The site posed the problem of covering a largely nonpolar surface, formed by helical, strand and loop residues, while accommodating the hydroxyl, backbone and charged groups among them. It belonged to a type I restriction-modification DNA specificity domain-containing protein from the Terrabacteria group, and the binder was a 91-residue miniprotein.

Target sequence: MNAIKLIQYVFGYAIASVGTLFEIKNGLNKGKEAFGKGTPIINFTDVYNHRYLNHNFIKGLVDVTDDEIKRYSAKKGDVFFTRTSETKEDIGMSSTLIEDIPDCVFSGFVLRARPITDYLLPKFCSYYFSTTAVRNVIIRYASVTTRATTTGPKLSKIMVPILPIEEQERIVSILDRFDKLCNDLSTGLPAEIEARQKQYEYYRDKLLTFKEKQ

Starting binder: MIKFEFDFKGTTSDSRSSGEEWIEFVIELIEEIKDEGDKDKRILKEIVLEKLEFLLSNGDDNYPIYYPGGKTAFRISNPDLKKLIKIVKKR

Backbone model:
Amino acid sequence: MNAIKLIQYVFGYAIASVGTLFEIKNGLNKGKEAFGKGTPIINFTDVYNHRYLNHNFIKGLVDVTDDEIKRYSAKKGDVFFTRTSETKEDIGMSSTLIEDIPDCVFSGFVLRARPITDYLLPKFCSYYFSTTAVRNVIIRYASVTTRATTTGPKLSKIMVPILPIEEQERIVSILDRFDKLCNDLSTGLPAEIEARQKQYEYYRDKLLTFKEKQ
Amino acid sequence: MIKFEFDFKGTTSDSRSSGEEWIEFVIELIEEIKDEGDKDKRILKEIVLEKLEFLLSNGDDNYPIYYPGGKTAFRISNPDLKKLIKIVKKR
């Protein structure tokens, strides 16, 4: 029997920290003259504005060396977190890269959490890290002075449930349908857009709340 | 095979049997993890320990625990759960 499946059998589900399941790294820094040409780069605004990333969302380009592409790669399954914000409520916005983009790198304005196992689906991560419960944890650990900041060690404390893959697929399928409804109505009446967004948030949080039965 | 003595306070014989079986599975799980590659061994052991510590932090004494193969729920005290964690760390 696969060891992770045996863990899930014994415990019902496993739970582990981001620090156990991911390697966290700062992105690359380049001067303004390097931007506008070269390889794709995941920027702060890409992560801030999207729960997941694909080639359609990543429009930035940066001129980098082959060594920098290797050291600062972005790969399918990587989760990115914003590391600074003007307000505490916006700290650590997360986005998961859901497809491979050749030679893609990531900016020093975000943190990359690279999964070191295949136990978690990329889209499961994108939904899980956006839940109110996880957002509250990220915000609680953030440092606030003139602006809010977070770090790899602080993000490493986030706890992640390791559900059976088929359960992750089920949850993702349900939430994808709600997300699609929200996106399809983006040009509709404001009240309908707000209602569908609240419905999505309700089911996201309901489906992704994990407690031991008493 | 390793034998463990835990005090399953306030339990029925079915609850005691389920608790003893569950503890044996936790220990067997650690033995199975030793057969994994070096990187996977570290990660899997940490997963087991983090789950046990999660149970400790989210349970009161007398908190019933279930597992899918168990006959009935059982209870393990926080001191006994800490004993299990120590045993798992040594392995």

In the starting model, binder helix 1 laid W22, F25, V26 and L29 against target L6, I7, V10 and F11. Helix 2, from I43 to F54, covered a broader patch that included target I7, F11, I116, Y119 and I162, and a binder loop reached target Y9 and Q214. Each variant was compared with the parent sequence, meaning the best design up to that point. All structures and outcomes described here came from computational prediction, and none was measured in a laboratory.

## Variant 1: E32P and F54L

E32P in helix 1 and F54L in helix 2 together gave a predicted loss. Binder E32 had only grazed target L6, while F54 had rested against target I15. The variant could not be placed reliably on the target. Proline may have disrupted the helix, or leucine may have covered too little surface, but the two effects were not separated.

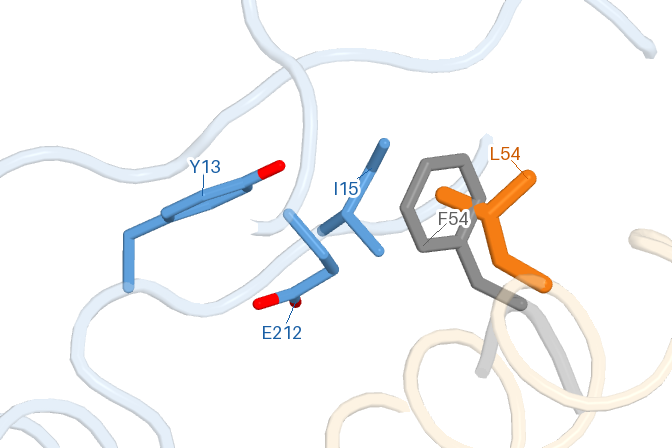
F54L overlaid on the parent's pose near target Y13, I15 and E212, with the old side chain gray, the new one orange and target residues blue. Here and below, any dashes link polar atoms that lie close in one sampled model; the description keeps to bonds found in a majority of the models.

## Variant 2: I43T

I43T, in helix 2, caused a large predicted loss. The isoleucine had lain against target I116 and T117, and with threonine the binding mode became uncertain. Threonine is also β-branched but is smaller and carries a hydroxyl, which suggested that this contact depended on nonpolar bulk.

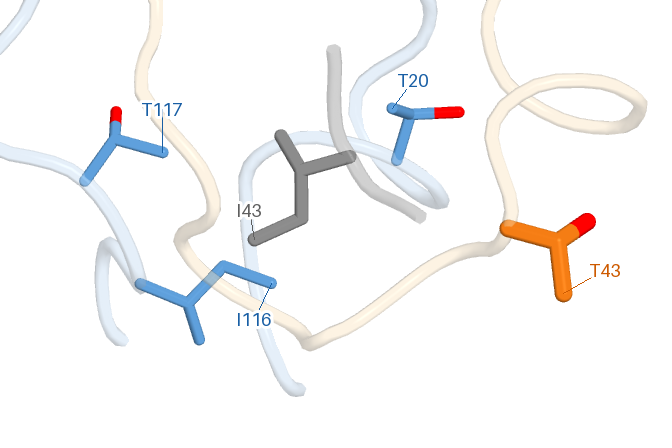
I43T overlaid on the parent's pose, with target T20, I116 and T117.

## Variant 3: I47W

The replacement I47W led to a large predicted loss. On helix 2, I47 had fitted among target I7, Y119 and I162, whereas the tryptophan variant yielded no dependable model of the complex. The rigid indole was probably too big for a space bounded by these side chains.

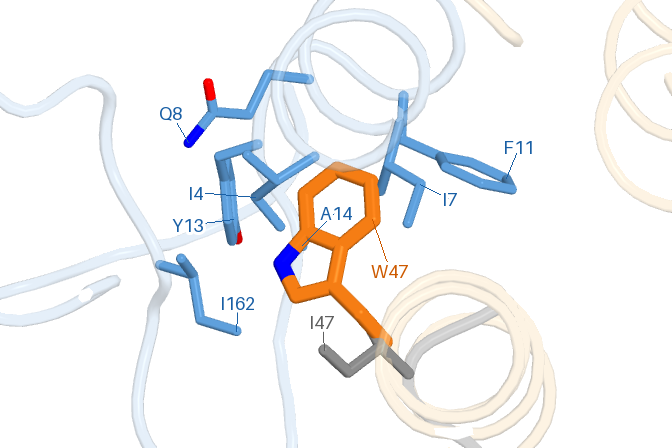
I47W overlaid on the parent's pose, with target I4, I7, Q8, F11, Y13, A14 and I162.

## Variant 4: L44W and E46Y

With L44W and E46Y, both in helix 2, the result was a predicted loss. Binder L44 had contacted target A3 and Y119, and E46 had brushed target T20. No well-defined complex emerged. Crowding by the larger rings was plausible, although it could not be assigned to either one.

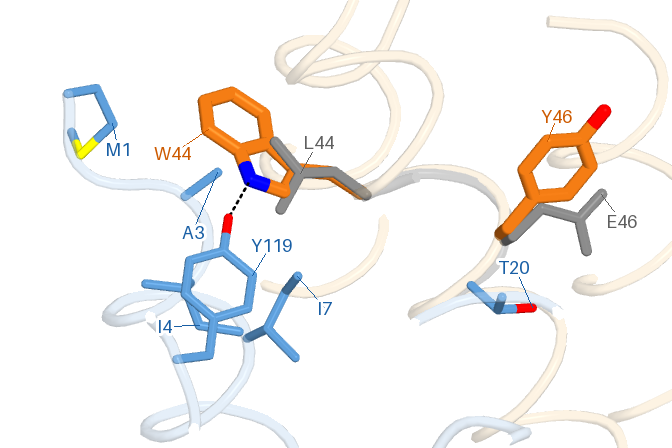
L44W and E46Y, with target M1, A3, I4, I7, T20 and Y119.

## Variant 5: L52F and Y67W

L52F in helix 2 and Y67W in the loop left the prediction essentially unchanged, and the parent sequence was kept. F52 still met target F11, and W67 added target Y9 to the existing contact with V10. Helix 1 gained contacts with target A3 and L6, but binder L44, V48 and F54 lost theirs with target Y119, F11 and I15, respectively. The larger rings seemed to redistribute the packing without improving it.

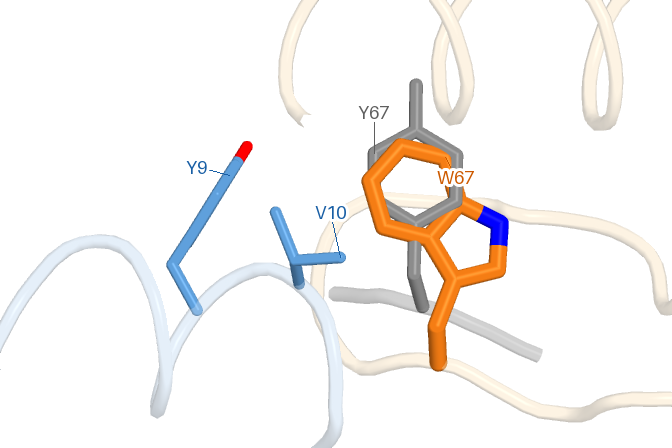
Y67W, with target Y9 and V10.

## Variant 6: E32D and E46D

E32D and E46D made no appreciable predicted difference and were not adopted. Before and after, binder residue 32 in helix 1 only skimmed target L6, and residue 46 in helix 2 only skimmed target T20. Shortening these peripheral side chains while keeping their charge apparently disturbed little.

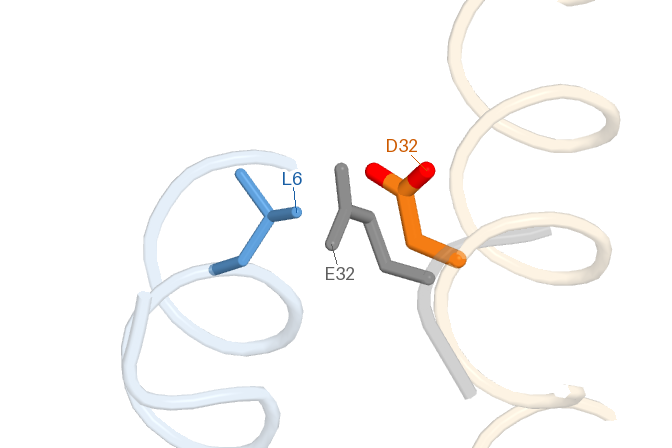
E32D, with target L6.

## Variant 7: G69Y

G69Y, in the loop, produced a predicted gain and entered the parent sequence. Glycine had made only marginal contact with target Y9, whereas tyrosine both lay against it and formed a hydrogen bond to it. A ring bearing a hydroxyl appeared well suited to a partner with the same chemistry. Elsewhere, binder E36, L44 and E46 gained contacts with target A3, I7 and T20, respectively.

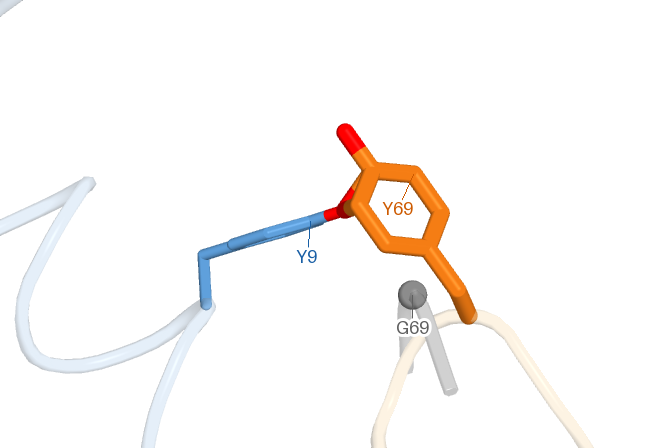
G69Y, with target Y9.

## Variant 8: F25L and K51R

Combining F25L in helix 1 with K51R in helix 2 brought a predicted gain, and both were carried forward. L25 kept the contact with target V10 and added Y9. R51 preserved the lysine's contact with target F11 and its salt bridge to E212. It gave up a contact with target I15 and a hydrogen bond to the Y13 backbone, instead lying against Y13.

Arginine's flat, charged end can pair with a carboxylate while resting on an aromatic ring, which may have suited this spot. However, neither replacement was tested alone, and other contacts shifted too: binder E46 gained a hydrogen bond to target T20, while V26 lost contact with target F11.

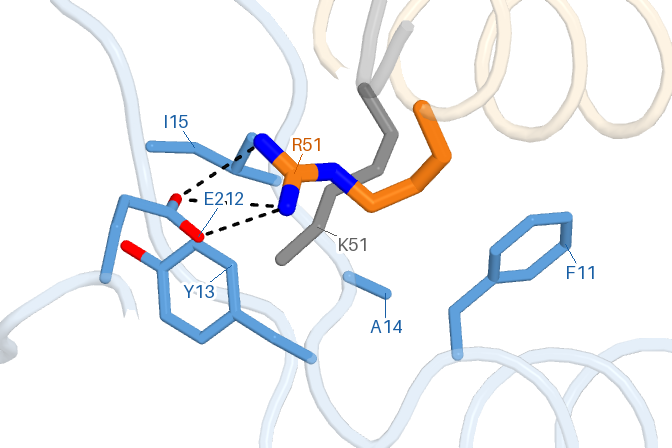
K51R, with target F11, Y13, A14, I15 and E212.

## Variant 9: W22F and E32M

The helix 1 pair W22F and E32M resulted in a predicted loss. F22 still covered target V10 and F11 but, lacking the indole NH, could not donate tryptophan's hydrogen bond to the V10 backbone. M32 settled against target N2 and A3, where glutamate had made little contact. The missing hydrogen bond was the likelier cause, though the pairing left this unproven.

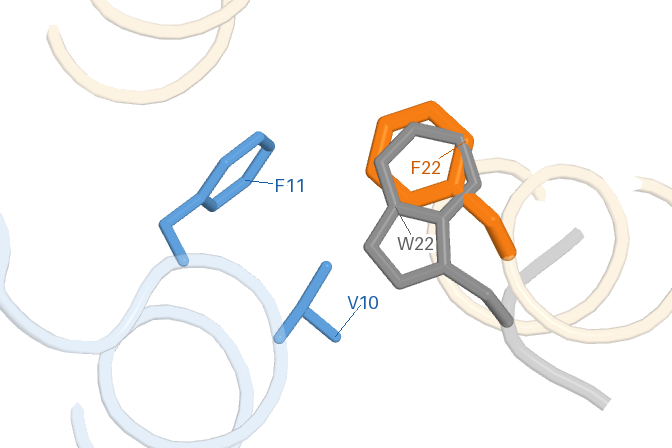
W22F, with target V10 and F11.

## Variant 10: V48W and G70Y

A variant carrying V48W and G70Y showed a large predicted loss. V48, in helix 2, had sat against target I7 and F11, while G70, in the loop, had no persistent target contact. The variant's position on the target was unresolved. Tryptophan may have overfilled the valine's space, or the loop may have needed glycine's flexibility.

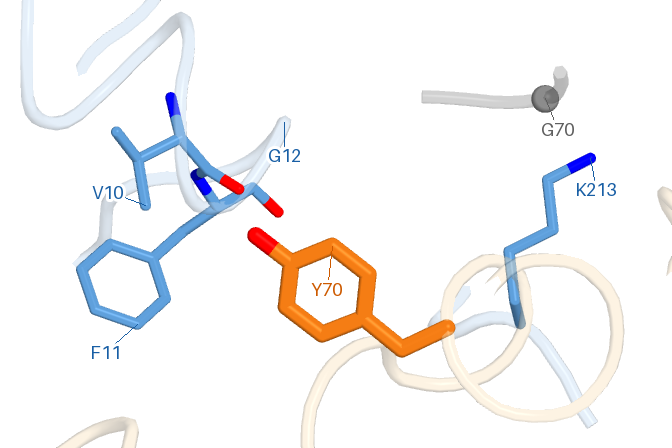
G70Y overlaid on the parent's pose, with target V10, F11, G12 and K213.

## Variant 11: R51K and F54E

R51K and F54E, both in helix 2, incurred a large predicted loss. K51 retained target F11 but lost the Y13 contact and the salt bridge to E212. In the parent sequence, binder F54 now rested against target E212, and glutamate put a negative charge next to that carboxylate. Because lysine had formed the salt bridge in earlier designs, repulsion from E54 seemed the stronger explanation, although the reversion may have contributed.

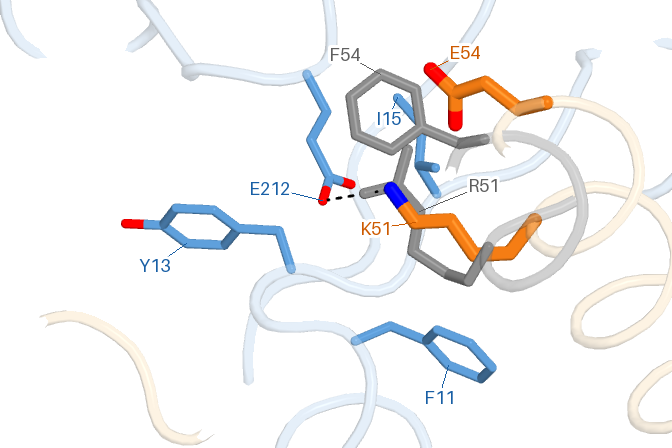
R51K and F54E, with target F11, Y13, I15 and E212.

## Variant 12: L29M

For L29M, in helix 1, the predicted loss was large. Leucine had contacted target A3, L6 and I7, while methionine left A3 and extended to V10 and F11. Binder E46 lost its hydrogen bond to target T20 and R51 lost contact with target Y13, but E50 gained hydrogen bonds to target S17 and T20. These exchanges did not readily explain the size of the loss. Leucine's compact, branched shape may simply have fitted better.

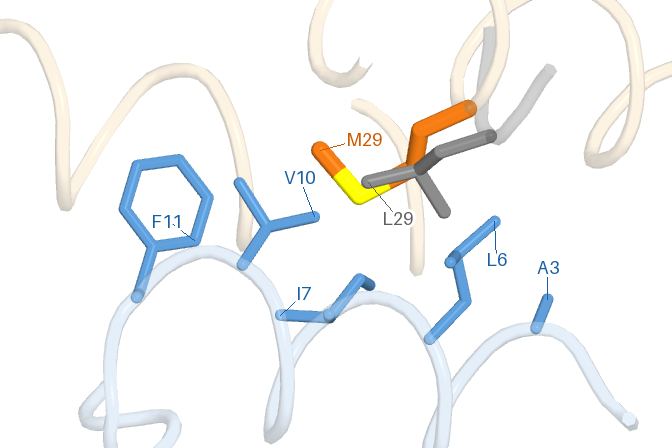
L29M, with target A3, L6, I7, V10 and F11.

## Variant 13: L29R

L29R gave a large predicted loss. Leucine's contacts with target A3, L6 and I7 gave way to a complex with no reliable arrangement. Burying a charge among these nonpolar residues would be costly. Since uncharged methionine had also fared poorly, shape probably mattered here as well as polarity.

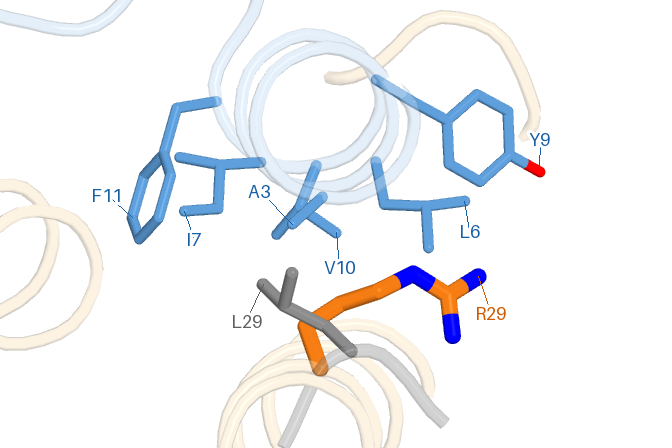
L29R, with target A3, L6, I7, Y9, V10 and F11.

## Variant 14: L55D and Y66G

Introducing L55D in helix 2 and Y66G in the loop caused a large predicted loss. Binder L55 had leaned on target F11, whereas Y66 had no consistent target contact. The variant could not be positioned with any certainty. Aspartate was a poor chemical match for the phenyl ring, and glycine could have loosened the binder's own loop, so either might have been responsible.

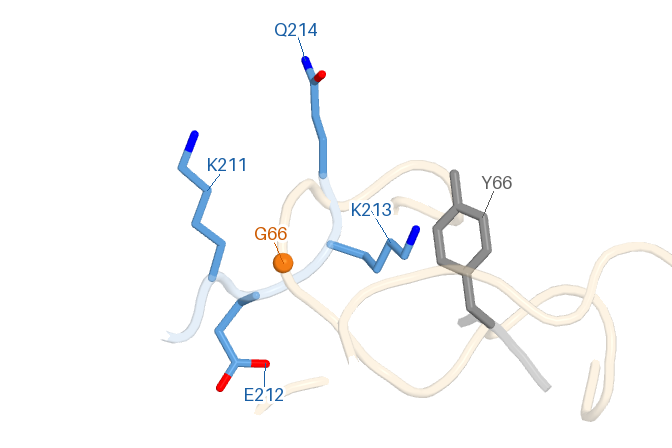
Y66G overlaid on the parent's pose, with target K211, E212, K213 and Q214.

## Variant 15: E32M and F54Y

E32M in helix 1 and F54Y in helix 2 yielded a predicted gain, and both joined the parent sequence. M32 again lay against target N2 and A3, replacing glutamate's faint contacts with A3 and L6. Y54 kept the ring contact with target E212 and added a hydrogen bond, consistent with a hydroxyl donating to the carboxylate. Their separate contributions were unknown, but the result strengthened the suspicion that W22F had caused the loss in variant 9.

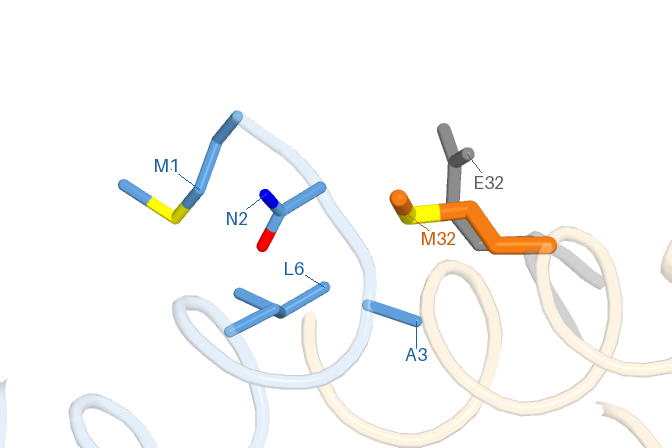
E32M, with target M1, N2, A3 and L6.

## Variant 16: W22F and P68G

Pairing W22F in helix 1 with P68G in the loop led to a large predicted loss. F22 again kept its contacts with target V10 and F11 without the backbone hydrogen bond. Proline had rested on target Y9, whereas G68 only grazed Y9, V10 and G12. Binder Y67 and Y69 found new contacts with target K213 and P164, suggesting a shifted loop. Both the lost hydrogen bond and the greater flexibility could have contributed.

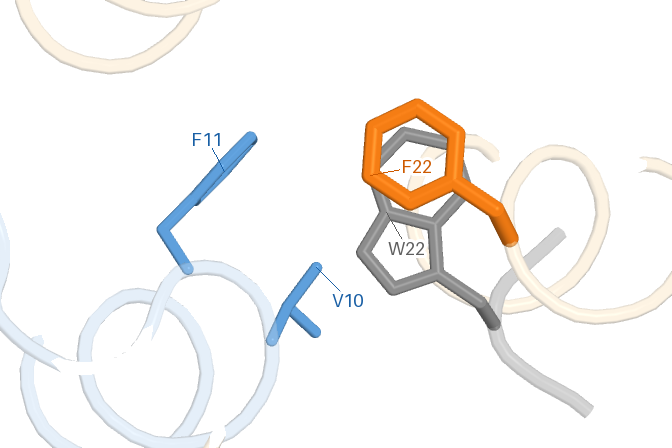
W22F, with the parent binder overlaid on the variant's pose, and target V10 and F11.

## The resulting design and the site's preferences

Variant 15 was the best design overall, carrying F25L, E32M, K51R, F54Y and G69Y. It represented a large predicted gain over the starting binder, and its interface was modelled with confidence.

Final binder: MIKFEFDFKGTTSDSRSSGEEWIELVIELIEMIKDEGDKDKRILKEIVLERLEYLLSNGDDNYPIYYPYGKTAFRISNPDLKKLIKIVKKR

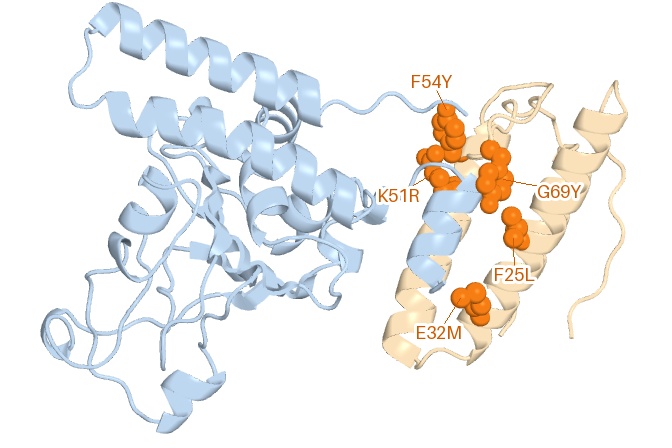
The whole final complex, with the target pale blue, the binder pale orange and side chains that differ from the start as orange spheres.

The predictions favored a nonpolar core of closely fitting aliphatic side chains. Single replacements supported binder L29 against target A3, L6 and I7, I43 against target I116 and T117, and I47 among target I7, Y119 and I162. Paired replacements gave weaker support for keeping binder L44 near target A3, and V48 and L55 against target F11.

Around this core, the predictions favored side chains that combined packing with a polar interaction: binder W22 with the target V10 backbone, and R51 and Y54 with target E212. Binder Y69 improved the prediction on its own, although its contact with target Y9 was not evident in the final model, where L25, Y67 and P68 covered that residue. Binder positions 32, 46, 52 and 67 tolerated conservative changes.

The predictions disfavored large rings at binder position 47 and possibly 44 and 48, polar or charged groups in the core, and long unbranched side chains at position 29. With less certainty, they also argued against a negative charge beside target E212, the removal of the W22 hydrogen bond, and new glycines in the binder loop.